Target, the STAS/SEC14 domain-containing protein from Maribacter: MGWKSEYNNVENIMELTLEGVMDFKTLTEAIFIIVESAKNHNTVKYLADCRLVMTEFGRGQIFELINRFFPEWDIPIGSIVSIIEPKDIDAKTKAEFYVYAVKKLGWDADIFPNRKRALEWLNKH

Starting nanobody, numbered sequentially along the chain: QVQLQESGGGLVQAGDSLRLSCTTSGSVSSKRTIGWFRQAPGEEREFGASINRHGRTDYADSVKGRFTISRDNAKNTVYLQMNSLKAEDTAVYYCAASLYLSPRRPEEYYYWGQGTQVTVSS

Here is the predicted structure of the unmutated complex.
Amino acid sequence: MGWKSEYNNVENIMELTLEGVMDFKTLTEAIFIIVESAKNHNTVKYLADCRLVMTEFGRGQIFELINRFFPEWDIPIGSIVSIIEPKDIDAKTKAEFYVYAVKKLGWDADIFPNRKRALEWLNKH
Amino acid sequence: QVQLQESGGGLVQAGDSLRLSCTTSGSVSSKRTIGWFRQAPGEEREFGASINRHGRTDYADSVKGRFTISRDNAKNTVYLQMNSLKAEDTAVYYCAASLYLSPRRPEEYYYWGQGTQVTVSS
């Protein structure tokens, strides 16, 4: 399994860990499940640990995720996503594109070198 | 992971009705769009009908007015009521699950059942 999710009840944050080779189908499934869990826990804050992921999808698929799936899944505008950057250069570039694209739709997101920085940013909101 | 299982297929006469069931299980299955496709030998899978997480339905022109899709989330089951069946409705019927709200293309469905045969004789 290339992903797992957990509700952090201390911080009221949904945590997602992605690792290994990630294709678009698996990514969309993971995000769909964590978004539904976030709604059930009444939070809009997400921490995505992407340090060990490599991606088998392109910018066009990221665009489809953000512009079609996110609206269709009724994700609240203003959801807050903090990303721990991938080690893999290609995956990091795609995570940076995700951050750029998702901000255009009103979600707040940023990418950080480590968990401490990512959590600190997320907790200021 | 979503698992889907069709039931209710069989041999019927033209003009008859038949009700197919699609039982779903797995993560958040009630929040997924469920669609019915059909495939005659040598043909591509053809969209028939879908019902999304909001209960909204979509029908191909070829079945509109004759087929009705409905959803019972308490039973994790989606039904396809097929009325006024014709010989050209003969096919293997598949149910499938999607994360899209109004998917009509097979590639928009990530999980598929094994199919159930419907044969309409004259």

All structures and binding changes described here were computed predictions, not measurements.

## Mutant 1: positions 30 and 100

Changing serine 30 to asparagine and tyrosine 100 to arginine was predicted to weaken binding greatly. Ser30, in CDR1, had made no consistent contact. Tyr100, in CDR3, had hydrogen-bonded to the target's Glu64 and rested against its Arg68 and Phe69. The mutant could not be placed reliably, possibly because the new arginine brought a positive charge next to target Arg68. The starting design remained the baseline.

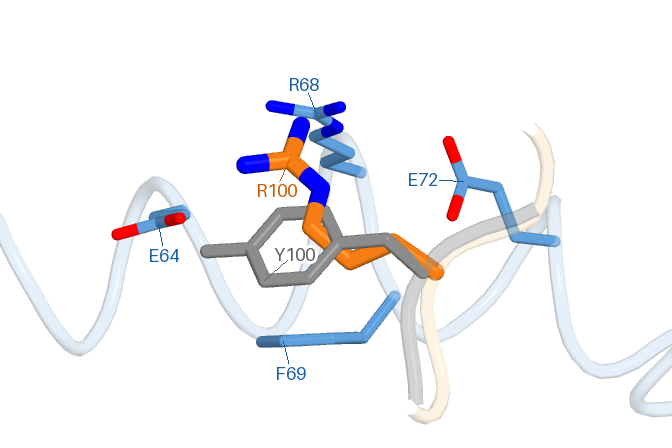
Tyrosine 100 (old side chain, gray) to arginine (new, orange), laid onto the baseline pose near target Glu64, Arg68, Phe69 and Glu72 (blue). Each close-up shows one of several predicted models, with close polar atoms joined by dashes; the text follows the consensus of the predictions, so the two can differ.

## Mutant 2: positions 28 and 100

Valine 28 to isoleucine, paired with tyrosine 100 to arginine, scored far below the baseline and was dropped. Val28 had lain against the target's Phe32 and Glu36, and no dependable binding mode emerged for the mutant. Arg100, common to both losses, was the likelier cause, although it was never tested alone.

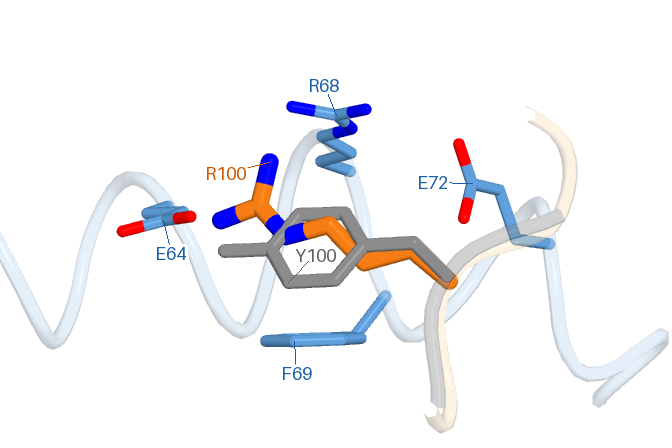
Tyrosine 100 to arginine, overlaid on the baseline pose beside target Glu64, Arg68 and Phe69.

## Mutant 3: positions 99 and 110

With leucine 99 to proline and tyrosine 110 to asparagine, predicted affinity decreased sharply. Leu99 had sat among the target's Thr28, Phe32, Phe69 and Trp73, with a backbone hydrogen bond to Trp73, while Tyr110 had leaned on target Lys25. Shrinking both side chains may have removed too much contact from this baseline, but the mutant's position was too uncertain to tell. It was set aside.

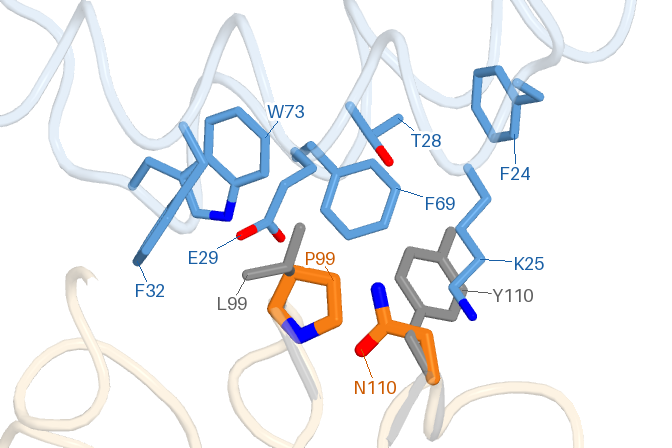
Leucine 99 to proline and tyrosine 110 to asparagine, laid onto the baseline pose with target Lys25, Phe32, Phe69 and Trp73.

## Mutant 4: positions 99 and 101

The predicted effect of leucine 99 to lysine with leucine 101 to valine was strongly negative, so neither was kept. Leu101 had touched the target's Glu72 and hydrogen-bonded to it through the binder backbone. No trustworthy complex was obtained. Lysine at 99 would have put a charge among the target's aromatic rings, a plausible penalty because charged groups give up their water reluctantly.

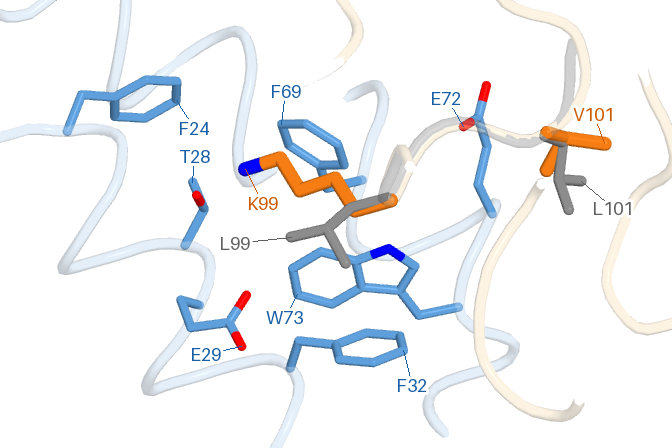
Leucine 99 to lysine and leucine 101 to valine, overlaid on the baseline pose near target Phe32, Phe69, Glu72 and Trp73.

## Mutant 5: positions 27 and 100

Serine 27 to aspartate plus tyrosine 100 to tryptophan underperformed badly in silico and was discarded. Ser27 had contacted the target's Ile33, a poor partner for a carboxylate. Tryptophan was bulkier than the tyrosine that had bonded to target Glu64, and lacked its hydroxyl. Either change could have been responsible, and the mutant's contacts were unresolved.

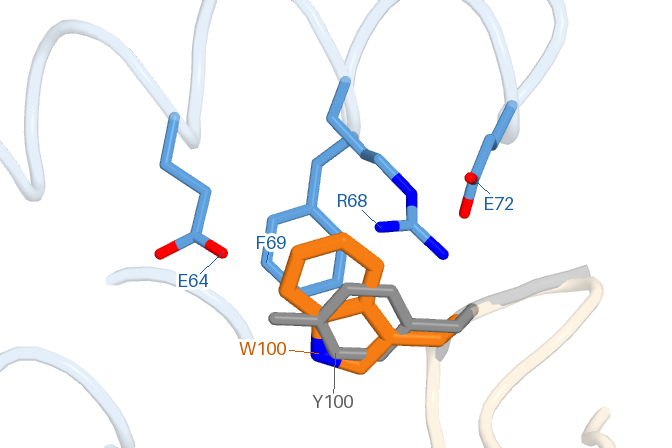
Tyrosine 100 to tryptophan, with target Glu64, Arg68, Phe69 and Glu72.

## Mutant 6: positions 99, 100 and 110

Leucine 99 to proline, tyrosine 100 to phenylalanine and tyrosine 110 to asparagine together scored far below the baseline. Phenylalanine preserved the ring that had met the target's Arg68 and Phe69, but had no hydroxyl to offer Glu64. It did not rescue the pair from mutant 3: the placement was again unreliable, and the baseline stood.

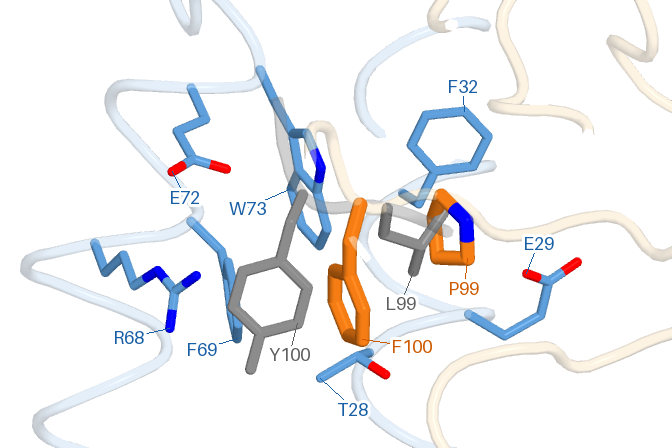
Leucine 99 to proline and tyrosine 100 to phenylalanine, with target Phe32, Arg68, Phe69 and Trp73.

## Mutant 7: positions 100 and 108

Tyrosine 100 to isoleucine with glutamate 108 to tryptophan left predicted affinity about the same. Tyr100's hydrogen bond to target Glu64 and Glu108's salt bridge to target Arg68 both disappeared. Instead, Ile100 lay against the target's Phe69 and Glu72, and Trp108 against its Glu64 and Phe69. New packing apparently offset the lost polar bonds, suggesting that neither was indispensable. The changes were not carried forward.

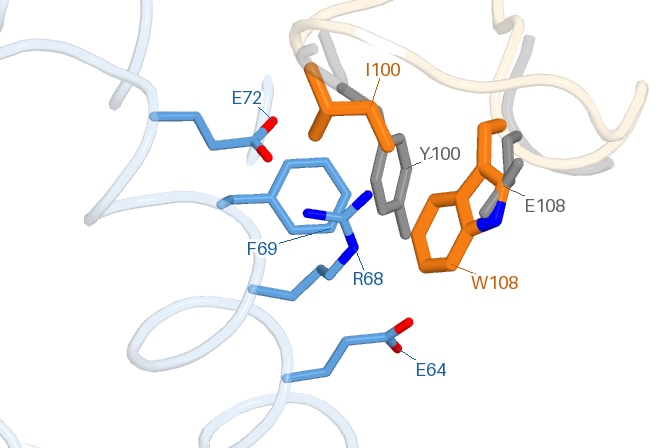
Tyrosine 100 to isoleucine and glutamate 108 to tryptophan, with target Glu64, Arg68, Phe69 and Glu72.

## Mutant 8: positions 31 and 32

Predicted affinity fell steeply on changing lysine 31 to histidine and arginine 32 to histidine. Both original side chains had touched the target's Phe32, with Lys31 also reaching its Glu36 and Arg32 forming a salt bridge to its Glu29. Shorter, mostly neutral histidines probably matched neither their reach nor their charge. The mutant had no credible bound arrangement and was dropped.

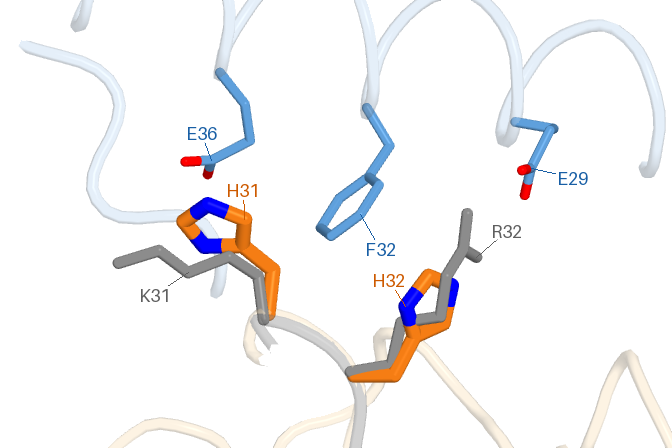
Lysine 31 and arginine 32 to histidine, laid onto the baseline pose by target Glu29, Phe32 and Glu36.

## Mutant 9: positions 100, 101 and 111

Tyrosine 100 to phenylalanine, leucine 101 to glycine and tyrosine 111 to leucine had a large negative predicted effect and were not kept. Leu101 had rested on target Glu72, and Tyr111 on target Glu29. Glycine removed a side chain and may have loosened CDR3, but without a reliable structure or separate tests the cause stayed open.

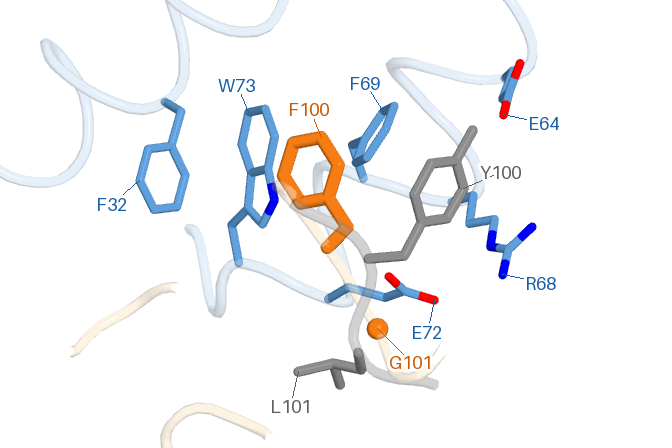
Tyrosine 100 to phenylalanine and leucine 101 to glycine, overlaid on the baseline pose near target Glu64, Arg68, Phe69 and Glu72.

## Mutant 10: positions 32, 99 and 111

Combining arginine 32 to tyrosine, leucine 99 to tyrosine and tyrosine 111 to asparagine was predicted to weaken binding severely, leaving the baseline unchanged. Arg32 and Leu99 had both touched the target's Phe32, so two large rings may have crowded it. The changes at 32 and 111 also replaced both partners of target Glu29. The modelled complex was too uncertain to confirm either explanation.

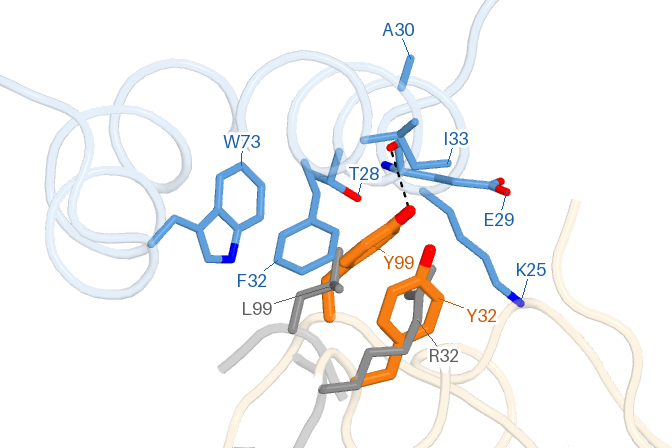
Leucine 99 and arginine 32 to tyrosine, with target Thr28, Glu29, Phe32 and Trp73.

## Mutant 11: positions 32 and 101

Arginine 32 to leucine with leucine 101 to proline scored far above the baseline. Leu32 gave up the salt bridge to target Glu29 but stayed against target Phe32, a natural partner for an aliphatic side chain. Whereas Leu101 had met only the target's Glu72, Pro101 touched its Arg68, Phe69 and Glu72, and the backbone hydrogen bond moved from Glu72 to Arg68.

CDR2 also engaged further: Asn52 hydrogen-bonded to target Glu72, while Arg53 contacted target Trp73 and formed a salt bridge with Asp74. Meanwhile Ser27, Leu99 and Tyr100 lost their respective links to the target's Ile33, Thr28 and Glu64. Proline may have stiffened CDR3 in a favorable shape, though the credit could not be divided. Both changes entered the baseline.

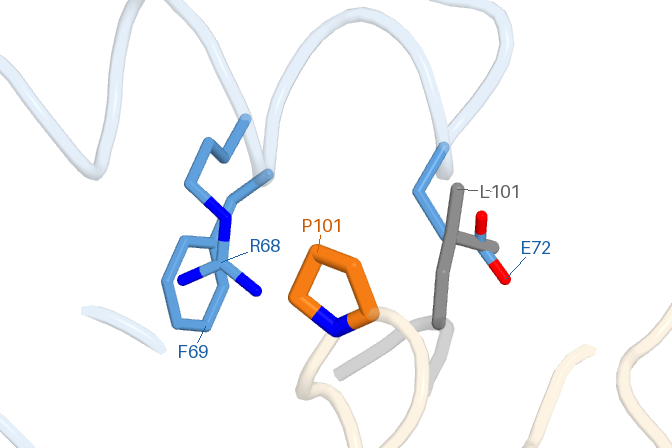
Leucine 101 to proline, with the old binder laid onto the new pose beside target Arg68, Phe69 and Glu72.

## Mutant 12: positions 99 and 100

After changing leucine 99 to proline and tyrosine 100 to phenylalanine, predicted affinity increased, and the mutant became the baseline. Pro99 lost leucine's contact with target Glu29 but retained the target's Phe32 and Trp73, including the backbone hydrogen bond to Trp73. Phe100 added target Thr28 to the existing Phe69 contact. Elsewhere, Lys31 picked up target Glu36, while hydrogen bonds from Pro101 to target Arg68 and from Tyr110 to target Thr28 vanished.

Both changes had been part of mutant 6, which also altered Tyr110 and lacked Leu32 and Pro101. Their value therefore seemed to depend on their surroundings.

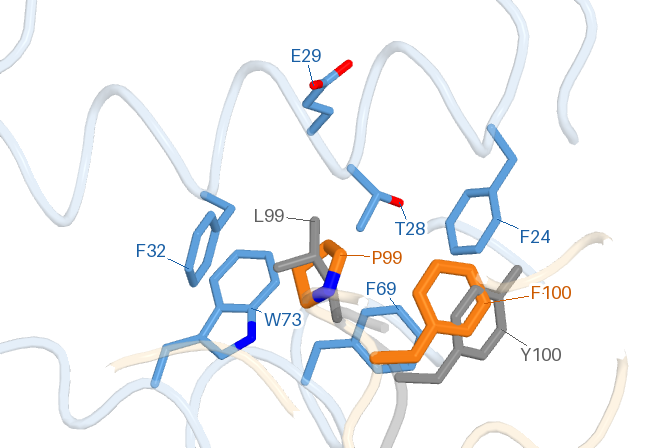
Leucine 99 to proline and tyrosine 100 to phenylalanine, with target Thr28, Phe32, Phe69 and Trp73.

## Mutant 13: positions 28, 100 and 110

Valine 28 to phenylalanine, phenylalanine 100 to methionine and tyrosine 110 to asparagine scored about level with the baseline, which was retained. Phe28 kept valine's contacts with the target's Phe32, Ile33 and Glu36 and extended to Ser37 and Asn40. Met100 exchanged target Thr28 for Phe24 while staying on Phe69, and Pro99 gained target Thr28. Asn110 still touched the target's Lys25 and Glu29 but lost tyrosine's hydrogen bond to the Lys25 backbone, and Asn52 lost its bond to target Glu72. Gains and losses may have cancelled.

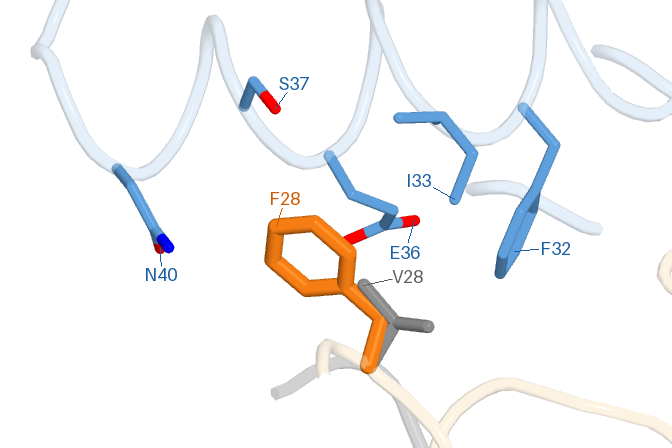
Valine 28 to phenylalanine, with target Phe32, Ile33, Glu36, Ser37 and Asn40.

## Mutant 14: positions 53, 99 and 101

Arginine 53 to tyrosine, proline 99 to methionine and proline 101 to tyrosine underperformed heavily in silico and were rejected. Despite lying near the target's positive Lys39, Arg53 had formed salt bridges to its Glu36 and Asp74, leaned on Trp73 and hydrogen-bonded to that residue's backbone. The prolines had covered the target's Phe32, Trp73, Phe69 and Glu72. Losing the charge, the loop's rigidity or both could explain why no convincing complex emerged.

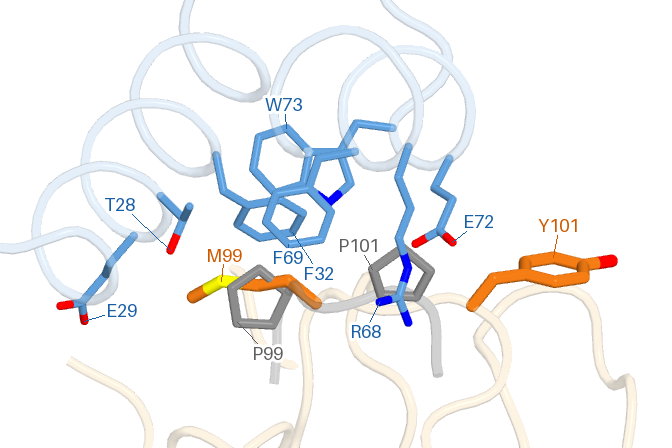
Proline 99 to methionine and proline 101 to tyrosine, with target Phe32, Phe69, Glu72 and Trp73.

## Mutant 15: positions 28, 30 and 100

Valine 28 to phenylalanine, serine 30 to asparagine and phenylalanine 100 to tyrosine were together predicted to strengthen binding, and all were kept. Phe28 added target Ser37 to valine's contacts with Phe32, Ile33 and Glu36. The restored Tyr100 reached the target's Phe24 as well as Thr28 and Phe69. Broader aromatic packing was a plausible reason for the gain. Asn30, like serine, had no consistent partner, so the contacts explained no role for it.

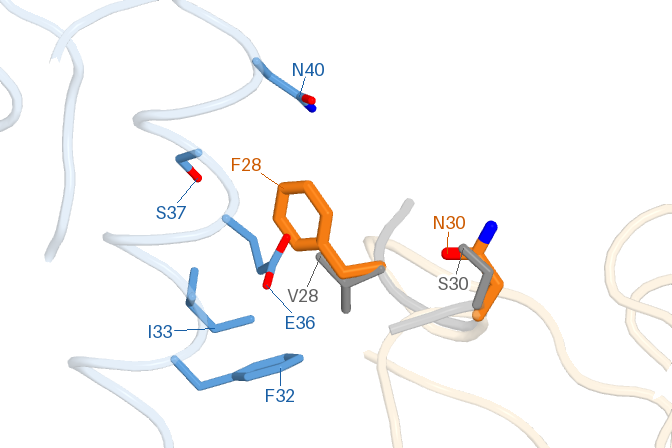
Valine 28 to phenylalanine and serine 30 to asparagine, with target Phe32, Ile33, Glu36 and Ser37.

## What the predictions favored

Mutant 15 was the best design and scored far above the start. It differed from the start at Phe28, Asn30, Leu32, Pro99 and Pro101.

Final nanobody: QVQLQESGGGLVQAGDSLRLSCTTSGSFSNKLTIGWFRQAPGEEREFGASINRHGRTDYADSVKGRFTISRDNAKNTVYLQMNSLKAEDTAVYYCAASPYPSPRRPEEYYYWGQGTQVTVSS

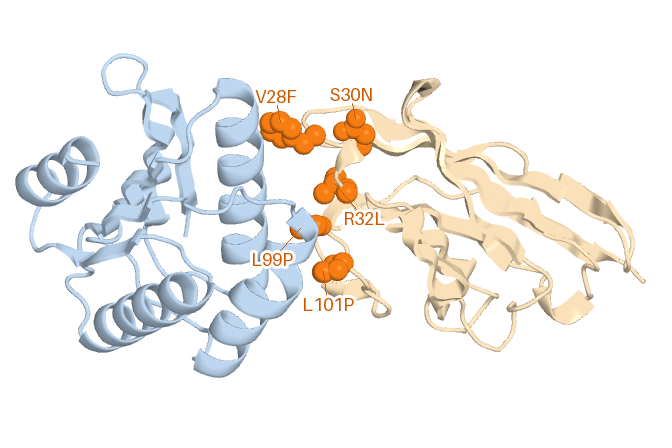
The final complex, with the target pale blue, the binder pale orange and side chains that differ from the start as orange spheres.

The predictions favored nonpolar cover for the target's aromatic residues. Binder Phe28, Lys31, Leu32 and Pro99 gathered around target Phe32, while Pro99 also met Trp73, and Tyr100 and Pro101 met target Phe69. The best combination had aromatic rings at binder positions 28 and 100, an aliphatic side chain at 32 and compact prolines at 99 and 101. Isoleucine and methionine at 100 were tolerated in the combinations tried.

Around this core, the favored design paired Arg53 with the target's Glu36 and Asp74, His54 with its Asp74, and Asn52 and Arg56 with its Glu72. Tyr110 and Tyr111 hydrogen-bonded to the target's Lys25 backbone and Glu29, respectively.

The predictions disfavored mutants with a positive charge at 99 or 100, histidines at 31 and 32, glycine or valine at 101, tryptophan at 100, or tyrosine at 32, 53, 99 or 101. Every change was made alongside others, so these preferences applied to combinations, and proline at 99 appeared in an improved design only once Leu32 and Pro101 were in place.